Client: The target is a bacterial GIY-YIG domain-containing protein: MTKNNHFIYILTNKNHTTFYVGRTIDLIQRIYTHRQKLVEGFTKKYNLTKLVYFESGGDFESSLARERKIKKYCRAWKKNLIESINPEWKDLYNLITKT

The starting antibody Fv is: VH: EVQLQESGPSLVKPSQTLSLTCSVTGDSVTSDLWSWIRKFPGNKLEYMGYITDGGDTLYHPSLKSRISITRDTSKNQHYLQLSSVTTEDTATYYCANIKGTYWGEGTLVTVSA VL: DIVLTQSPATLSVTPGDSVSLSCRASQSVYFFLHWYQQKSHESPRLLIKYADESVSGIPSRFSGSGSGTDFTLSINSVETEDFGMYFCQQIFSGLRTFGGGTKLEIK

Folding the sequences together gives this model.
């Protein structure tokens, strides 16, 4: 099975009260764009710059389906998903960009 | 200071249900995510699953049909049930928080006729 | 499933030696890897979190490195109280899989 570069990710604000679910082929660049507030939209409006979750998706179609599914999760299920890999609620951007 | 203690029978017959209790002092069961881990003879560790502060569970797929993790916040306890046990379920069972910073002392459960 | 392979299975050393223990994952877990120590008749003890982060109360002679699929636990100047089992655990997938362990014994 060929491994793909699609990622599904979750951003949140400082207080962890609002969540954004997204999909990208370039995780680091996409999160950088959100952190710099270079894109108009929901994440800029609500200051959602903290990366708290990501997963490697499959191909384009399966990653799109996965993103849609996670977007429909209630708050509790999003928190469960985040805490399955990130129970300390770290800003994961700092981990994936460190060299 | 948080302390965890496992309790339950040390001997269980095949096909029965293994039932263990984890008692937590110094914290509430609702203030963290609590998990069960077991150590087999031969020093292999297996992560069995966890329960969230809202009561939702996640289980290892190989155990999903046989495992139940529940909690009682009024007693500050959480519980493991493992049904249809075989001798392959003989292990030392631990409760721990999901971060891995607090562990119980462990309890050896032997599955034998 | 993500498989973690630890090597060597057993490592015999003289106190004062510096050693490295290997953990290799069947697919990338990024930095989502923890290291535990377990001595005889004791519960596991978290040594290193997220591949290279120190844990409060753990001697500084323990350190971790690596990312992706290849991880190392280093013990600088092994002490007699260090012998026992060492496990890696991946937490990237919900399965939170452990490696098979390395036994550190004093020669």
């Amino acid at each position: 099975m060929t491994k793909n570069n699609h990622f599904i990710y979750i951003l949140t604000n400082k207080n962890h009260t609002t969540f954004y679910v997204g999909r990208t082929i370039d995780l680091i660049q996409r999160i950088y764009t959100h952190r710099q507030k270079l894109v108009e939209g929901f994440t800029k409006k609500y200051n959602l710059t903290k990366l708290v979750y990501f997963e490697s998706g499959g191909d384009f179609e399966s990653s799109l389906a996965r993103e849609r599914k996670i977007k429909k999760y209630c708050r509790a299920w999003k928190k469960n998903l985040i805490e399955s890999i990130n129970p300390e609620w770290k800003d994961l951007y700092n981990l994936i960009t460190k060299t | 200071e948080v302390q965890l203690q496992e309790s339950g029978p040390s001997l269980v017959k095949p096909s029965q249900t293994l039932s263990l209790t984890c008692s937590v002092t110094g914290d509430s069961v609702t203030s963290d995510l609590w998990s069960w881990i077991r150590k087999f003879p031969g020093n292999k560790l297996e992560y069995m699953g966890y329960i969230t502060d809202g009561g939702d569970t996640l289980y290892h797929p190989s155990l999903k049909s046989r495992i139940s993790i529940t909690r009682d916040t009024s007693k500050n306890q959480h519980y493991l049930q493992l049904s249809s046990v075989t001798t392959e379920d003989t292990a030392t069972y631990y409760c721990a928080n999901i971060k891995g910073t607090y562990w119980g002392e462990g309890t050896l459960v032997t599955v034998s006729a | 499933d993500i498989v973690l392979t630890q090597s060597p299975a057993t490592l015999s050393v003289t106190p004062g030696d510096s050693v490295s223990l290997s953990c290799r994952a069947s697919q990338s877990v990024y930095f989502f890897l923890h290291w535990y120590q377990q001595k005889s008749h004791e519960s596991p003890r978290l040594l290193i979190k997220y591949a290279d982060e120190s844990v409060s109360g753990i001697p500084s002679r323990f350190s971790g490195s690596g990312s992706g699929t290849d991880f190392t636990l280093s013990i600088n100047s092994v002490e007699t109280e260090d012998f026992g089992m060492y496990f890696c655990q991946q937490i990237f997938s919900g399965l939170r899989t452990f490696g098979g362990g390395t036994k550190l014994e004093i020669k």

Consultant: Every structure and every effect on binding described here comes from computation, not measurement.

Client: The first trial makes H:Lys99 to Arg and L:Tyr30 to Phe, with each chain numbered sequentially, H: and L: marking the heavy and light chains, and target residues unprefixed. What happens?

Consultant: Predicted affinity is much lower, so the starting Fv remains the working design. Beforehand, H:Lys99 only grazes the target's Pro87 and Glu88, while L:Tyr30 rests against Phe7 and Phe54. The variant has no reliable binding position, and the old contacts don't explain why such mild mutations cost so much.

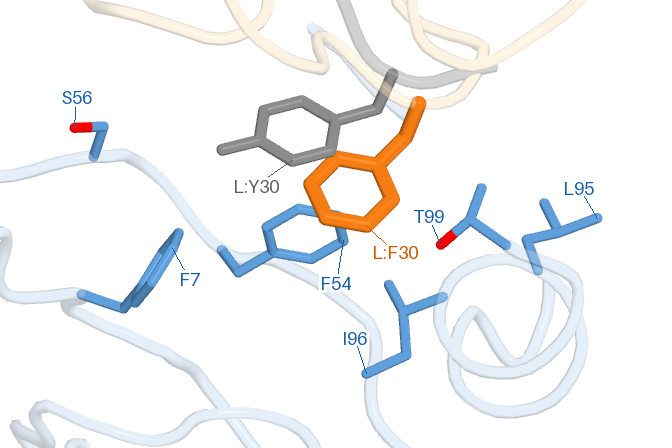
L:Tyr30 to Phe is shown near Phe7 and Phe54, with the old side chain gray, the new one orange and target residues blue. Each close-up shows one of several predicted models, with close polar atoms joined by dashes; the text goes by what most predictions agree on, which may be fewer bonds.

Client: What about H:Asp56 to Glu with L:Tyr30 to Phe?

Consultant: This pair is expected to help, and both mutations enter the working design. In CDR-H2, H:Asp56 hydrogen-bonds to Asn80, whereas the longer Glu lies against Trp77 and bonds there instead. In CDR-L1, L:Phe30 keeps the contacts with Phe7 and Phe54 without the hydroxyl. The Trp77 contact may contribute, but neither mutation is tested alone.

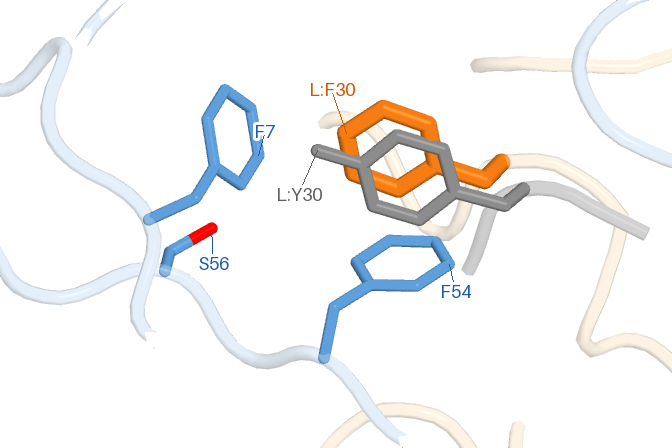
L:Tyr30 to Phe appears beside the target's Phe7, Phe54 and Ser56.

Client: Next come H:Leu33 to Phe, H:Glu56 to Asp and H:Leu58 to Phe.

Consultant: They are expected to hurt badly, and none is kept. In the working design, H:Leu33 touches Ser84, H:Glu56 engages Trp77, and H:Leu58 has no consistent partner. The new contacts are uncertain because the variant cannot be placed confidently. A bulky Phe might crowd the target's helix, though losing the Glu could also matter.

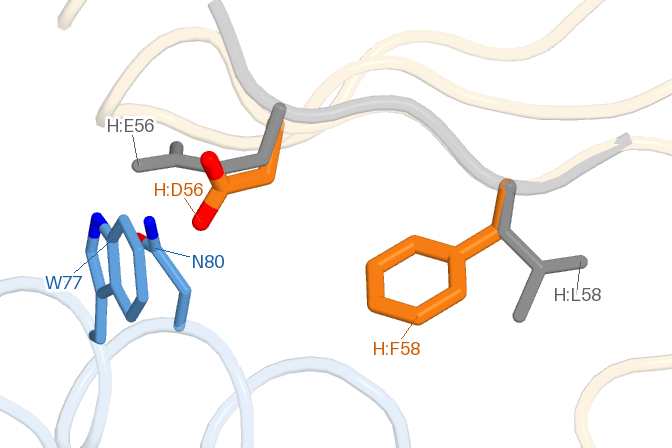
H:Glu56 to Asp and H:Leu58 to Phe are overlaid on the earlier pose near Trp77 and Asn80.

Client: And H:Glu56 to Asp with H:Thr57 to Ala and H:Lys99 to Arg?

Consultant: Predicted affinity is far lower, so the working design stands. H:Thr57 has no lasting target contact to lose, and H:Lys99 leans on Pro87. Shortening H:Glu56 may forfeit Trp77, but without a dependable model of the complex, the blame cannot be assigned.

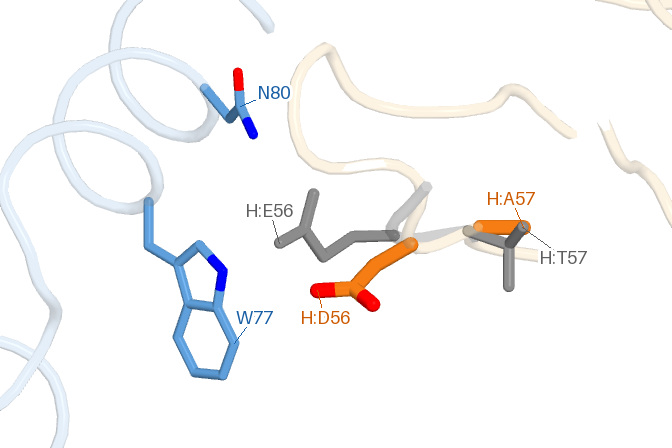
H:Glu56 to Asp and H:Thr57 to Ala are superimposed on the earlier pose beside Trp77 and Asn80.

Client: How do H:Tyr50 to Asp, L:Phe32 to Arg and L:Tyr50 to Phe fare?

Consultant: They are expected to hurt severely and are dropped. H:Tyr50 only brushes Ser84, but L:Phe32 nestles among Phe54, Ile85 and Leu92, and L:Tyr50 bonds to the Ile85 backbone while resting on Lys90. No trustworthy new arrangement emerges. Plausibly, Arg brings charge into a hydrophobic patch, while Phe lacks the hydroxyl for that backbone bond.

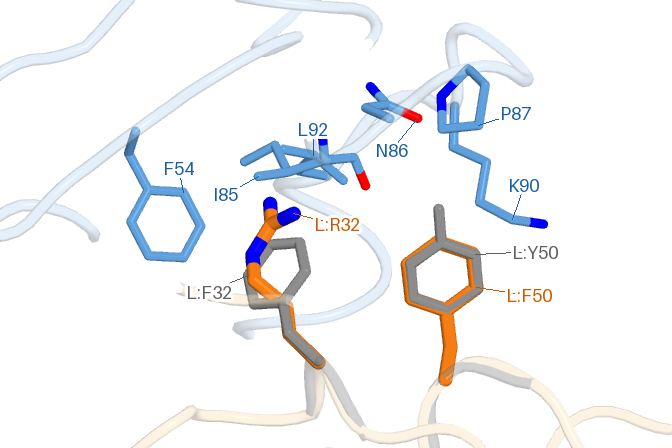
L:Phe32 to Arg and L:Tyr50 to Phe are laid over the earlier pose near Phe54, Ile85, Lys90 and Leu92.

Client: What follows from H:Glu56 to Arg and L:Phe31 to Leu?

Consultant: Predicted affinity is about the same, and neither is adopted. H:Arg56 still lies against Trp77 but lacks the hydrogen bond. L:Phe31 covers Leu92, Leu95 and Ile96, whereas Leu touches Leu95 and Lys98, and L:Tyr50 picks up Leu95 too. The contacts seem to rearrange with little net cost, suggesting that H:56 needn't be negatively charged.

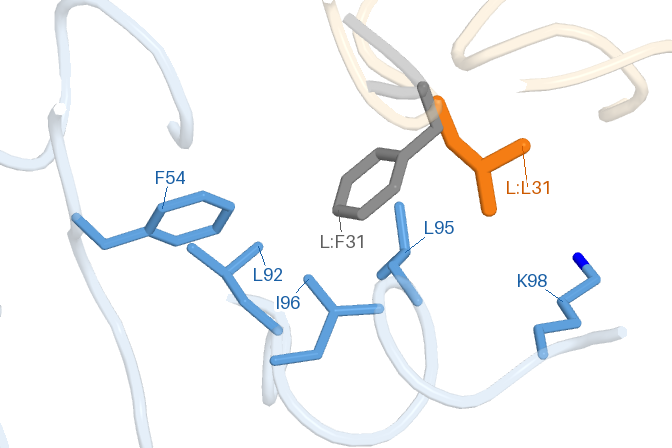
L:Phe31 to Leu is drawn with the target's Leu92, Leu95, Ile96 and Lys98.

Client: Suppose the mutations are L:Phe30 to Lys, L:Ile91 to Leu and L:Arg96 to Asn.

Consultant: Then predicted affinity is much lower, and all are discarded. The original residues meet Phe7 and Phe54, Ile85, and the Ser84 backbone, respectively. The variant's placement is unresolved. Lys may suit the aromatic patch poorly, Leu branches differently from Ile, and Asn may be too short to keep the hydrogen bond to Ser84.

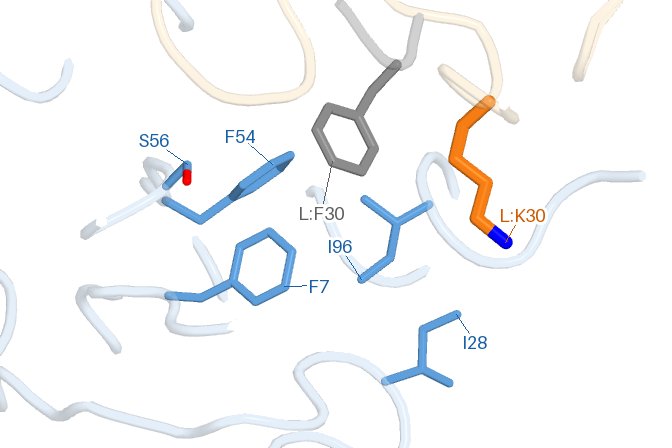
L:Phe30 to Lys is shown with the target's Phe7, Phe54 and Ser56.

Client: What do H:Ile98 to Asp and L:Glu53 to Arg do?

Consultant: The pair is expected to hurt greatly, leaving the working design unchanged. H:Ile98 in CDR-H3 sits against Pro87, and L:Glu53 in CDR-L2 forms a salt bridge with Lys90, though close to the like-charged Glu88. No convincing complex is predicted afterward. Arg could ease that repulsion, but it would face a positive Lys90, while Asp would deprive Pro87 of a nonpolar partner.

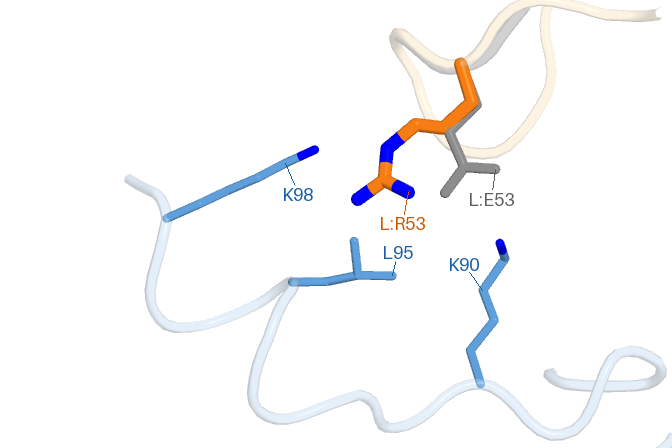
L:Glu53 to Arg is overlaid on the earlier pose near Lys90, Leu95 and Lys98.

Client: How about H:Thr52 to Ser with L:Phe30 to Tyr?

Consultant: Predicted affinity is essentially unchanged, so the working design stays. H:Thr52 both touches and hydrogen-bonds to Asn80, while Ser, lacking the methyl group, keeps only the bond. L:Tyr30 meets Phe7 and Phe54 just as Phe does, and H:Leu33 gains contact with Glu83. Each mutation apparently preserves the chemistry that matters here.

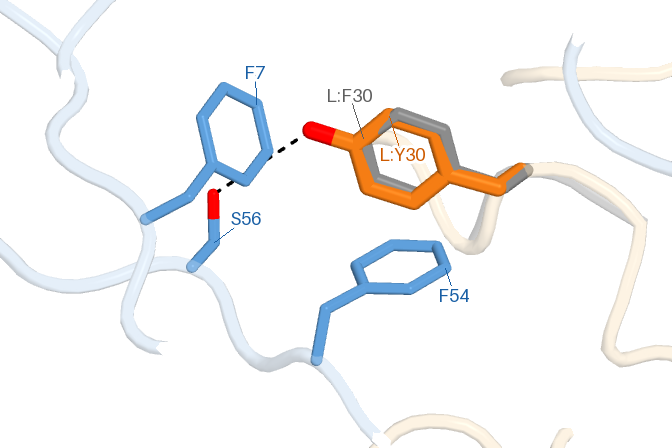
L:Phe30 to Tyr appears alongside the target's Phe7, Phe54 and Ser56.

Client: Another trial combines H:Glu56 to Val, L:Tyr50 to Ser and L:Ile91 to Val.

Consultant: Predicted affinity comes out far lower, and nothing carries forward. The old side chains reach Trp77, Lys90 and the Ile85 backbone, and Ile85 itself, respectively. Every replacement is shorter, so gaps and lost hydrogen bonds are a reasonable guess, although the modelled complex is too uncertain to show them.

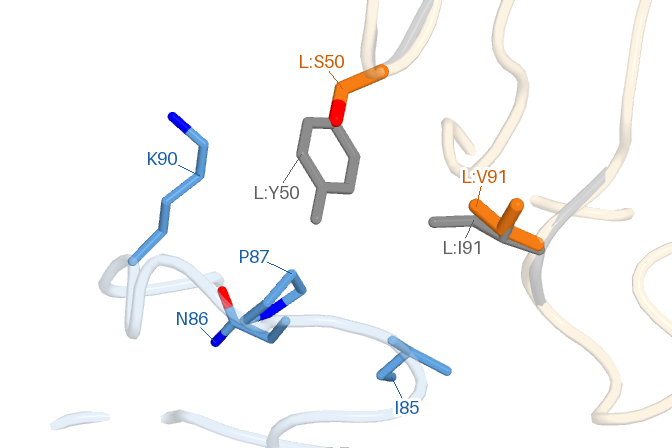
L:Tyr50 to Ser and L:Ile91 to Val are superimposed on the earlier pose around Ile85, Pro87 and Lys90.

Client: And H:Glu56 to Arg together with L:Phe30 to Leu?

Consultant: That is expected to hurt sharply and is set aside. H:Glu56 engages Trp77 and L:Phe30 meets Phe7 and Phe54, but their replacements cannot be located reliably. Since H:Arg56 is tolerated alongside L:Leu31, suspicion falls on L:Leu30. The target's two rings may prefer an aromatic partner, though this trial doesn't isolate that.

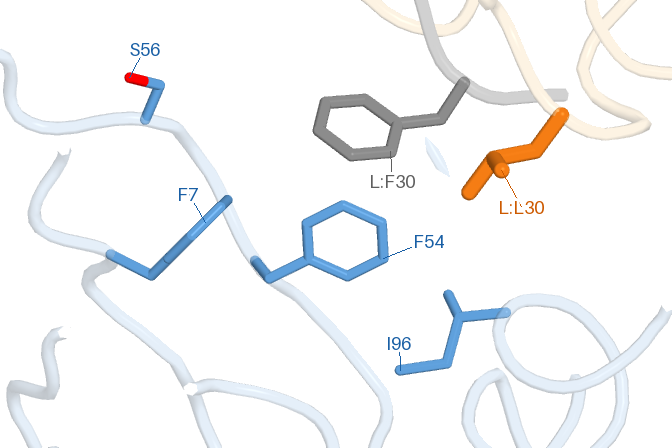
L:Phe30 to Leu is drawn near the target's Phe7, Phe54 and Ile96.

Client: What is the result of L:Phe32 to Trp and L:Ile91 to Arg?

Consultant: Much lower predicted affinity, so neither is retained. L:Phe32 and L:Ile91 both press on Ile85, with the Phe also reaching Phe54 and Leu92. The variant finds no well-defined fit. A larger ring could overfill this hydrophobic spot, and burying Arg's charge would probably be costly.

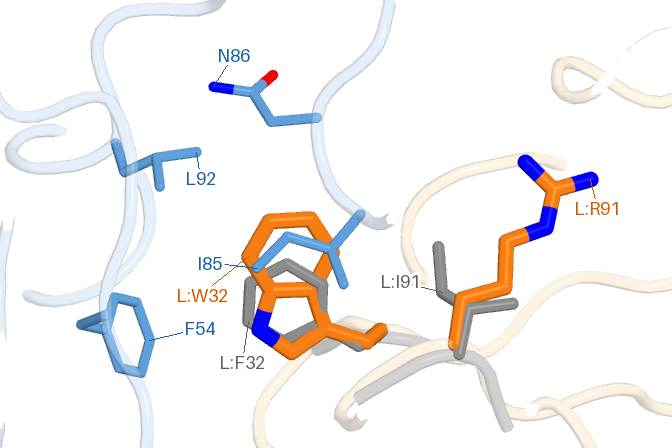
L:Phe32 to Trp and L:Ile91 to Arg are shown with the target's Phe54, Ile85 and Leu92.

Client: Now consider H:Leu33 to His, H:Glu56 to Asp and H:Lys99 to Arg.

Consultant: Predicted affinity is higher, and all three join the working design. In CDR-H1, H:Leu33 touches Ser84, whereas His lies against Glu83 and hydrogen-bonds to it. H:Asp56 trades Trp77 for a bond to Asn80, and H:Arg99 rests on Pro87 as Lys does. Nearby, H:Asp53 gains a salt bridge with Lys79, although it also approaches the negative Glu83.

This variant differs from the first trial's only by H:His33, so in that background His makes the difference. Its polar ring probably suits Glu83 in a way that Leu and Phe cannot.

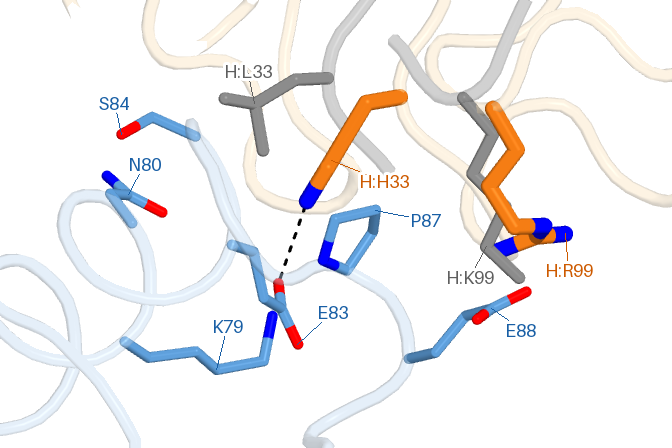
H:Leu33 to His and H:Lys99 to Arg appear with the target's Lys79, Glu83, Ser84 and Pro87.

Client: What about L:Phe30 to Tyr and L:Phe92 to Tyr?

Consultant: They are expected to hurt, so both positions stay Phe. L:Tyr30 retains Phe7 and Phe54. In CDR-L3, L:Phe92 lies across Phe54, Glu55 and Ser56, while Tyr keeps Glu55 and bonds to the Ser56 backbone but loses Phe54. Because L:Tyr30 is tolerated earlier, the likelier cause is L:Tyr92, whose new bond may not repay the lost aromatic contact.

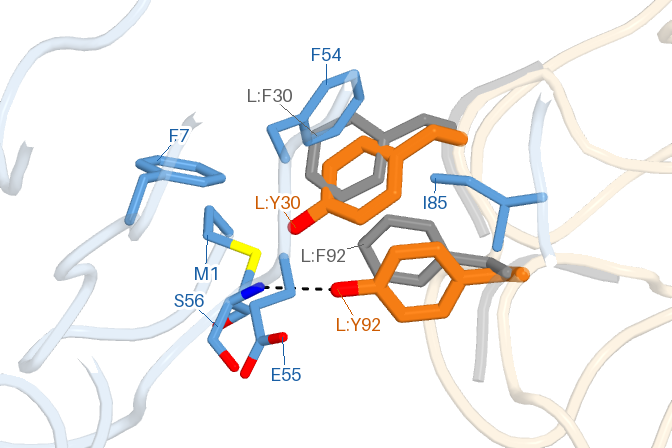
L:Phe92 to Tyr and L:Phe30 to Tyr are drawn beside the target's Phe7, Phe54, Glu55 and Ser56.

Client: How do H:Leu58 to Tyr and L:Arg96 to Lys turn out?

Consultant: Together they are expected to help, and the working design takes both. H:Leu58 has no stable partner, but Tyr reaches Asn80, touching it and forming a hydrogen bond. L:Lys96 preserves Arg's bond to the Ser84 backbone, and H:Arg99 gains one to the Pro87 backbone. These added bonds could contribute, but the two mutations' effects aren't separated.

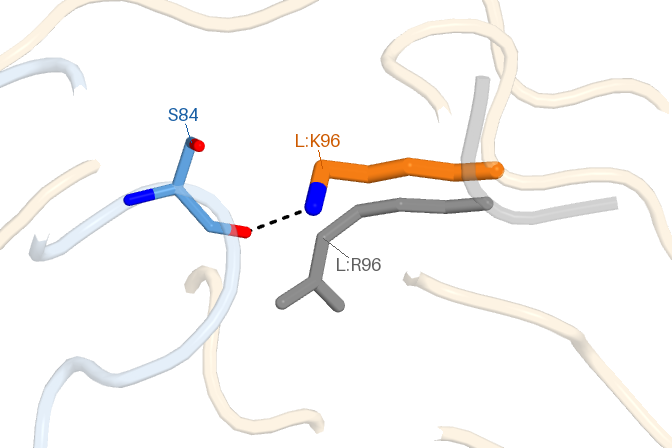
L:Arg96 to Lys is shown next to the target's Ser84.

Client: And H:Tyr58 to Leu with H:Arg99 to Lys?

Consultant: Predicted affinity holds roughly level, and the working design is kept. H:Leu58 gives up Asn80, while H:Lys99 stays against Pro87 without the backbone bond. Those bonds therefore look dispensable. This hints that L:Lys96 matters to the preceding gain, though its unchanged contact doesn't explain why.

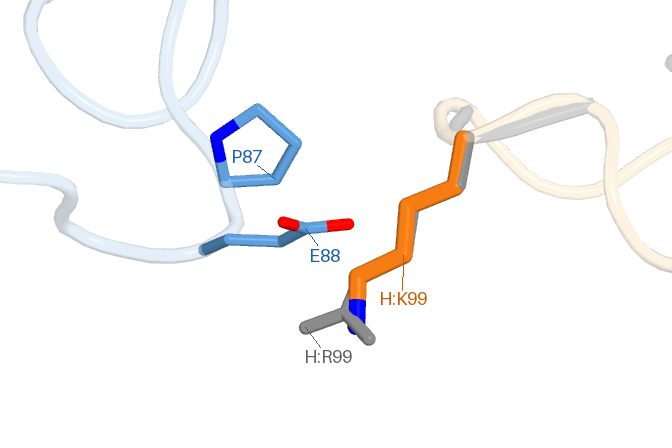
H:Arg99 to Lys appears near the target's Pro87 and Glu88.

Client: Which design is best overall?

Consultant: The one carrying H:Leu33 to His, H:Leu58 to Tyr, H:Lys99 to Arg, L:Tyr30 to Phe and L:Arg96 to Lys, with H:56 back at its original Asp. Its predicted affinity is far higher than the starting design's, and its interface is confidently modelled.

Its sequence is: VH: EVQLQESGPSLVKPSQTLSLTCSVTGDSVTSDHWSWIRKFPGNKLEYMGYITDGGDTYYHPSLKSRISITRDTSKNQHYLQLSSVTTEDTATYYCANIRGTYWGEGTLVTVSA VL: DIVLTQSPATLSVTPGDSVSLSCRASQSVFFFLHWYQQKSHESPRLLIKYADESVSGIPSRFSGSGSGTDFTLSINSVETEDFGMYFCQQIFSGLKTFGGGTKLEIK

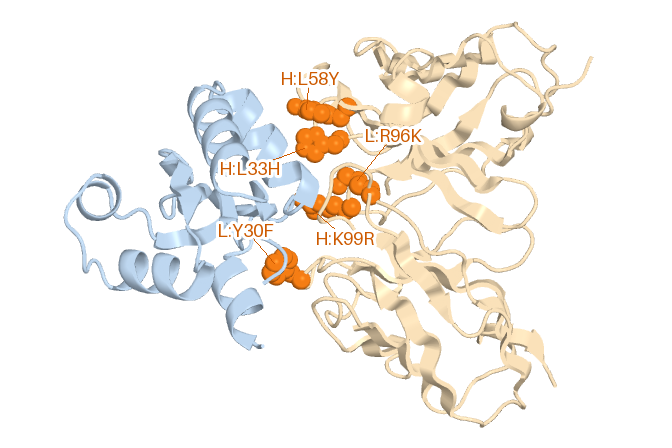
The whole final complex shows the target in pale blue, the binder in pale orange and the side chains that differ from the start as orange spheres.

Client: So what does this target want from a binder?

Consultant: The predictions favor a hydrophobic, largely aromatic light-chain surface. L:Phe30, L:Phe31, L:Phe32 and L:Phe92 gather around the target's Phe54 and extend to Phe7, Leu92, Leu95 and Ile96, while L:Phe32 and L:Ile91 cover Ile85. Around that patch, L:Tyr50 and L:Lys96 donate hydrogen bonds to the backbone of Ile85 and Ser84. The charged L:Lys49, L:Asp52 and L:Glu53 pair with Glu88, Lys98 and Lys90, respectively, although the first two are never varied.

On the heavy chain, they favor H:His33 as a hydrogen-bonding partner for Glu83, the best-isolated gain. Small polar residues at H:52 and H:56 meet Asn80, H:Asp53 meets Lys79, and nonpolar H:Ile98 covers Pro87. There appears to be some latitude at H:52, H:56, H:58, H:99 and L:31, depending on the accompanying residues.

The predictions disfavor variants that put charge into the hydrophobic contacts, remove the ring at L:30, resize the side chains around Ile85, pull L:92 off Phe54 or reverse the charge facing Lys90. Those warnings all come from combined mutations, so each is an inference about its position.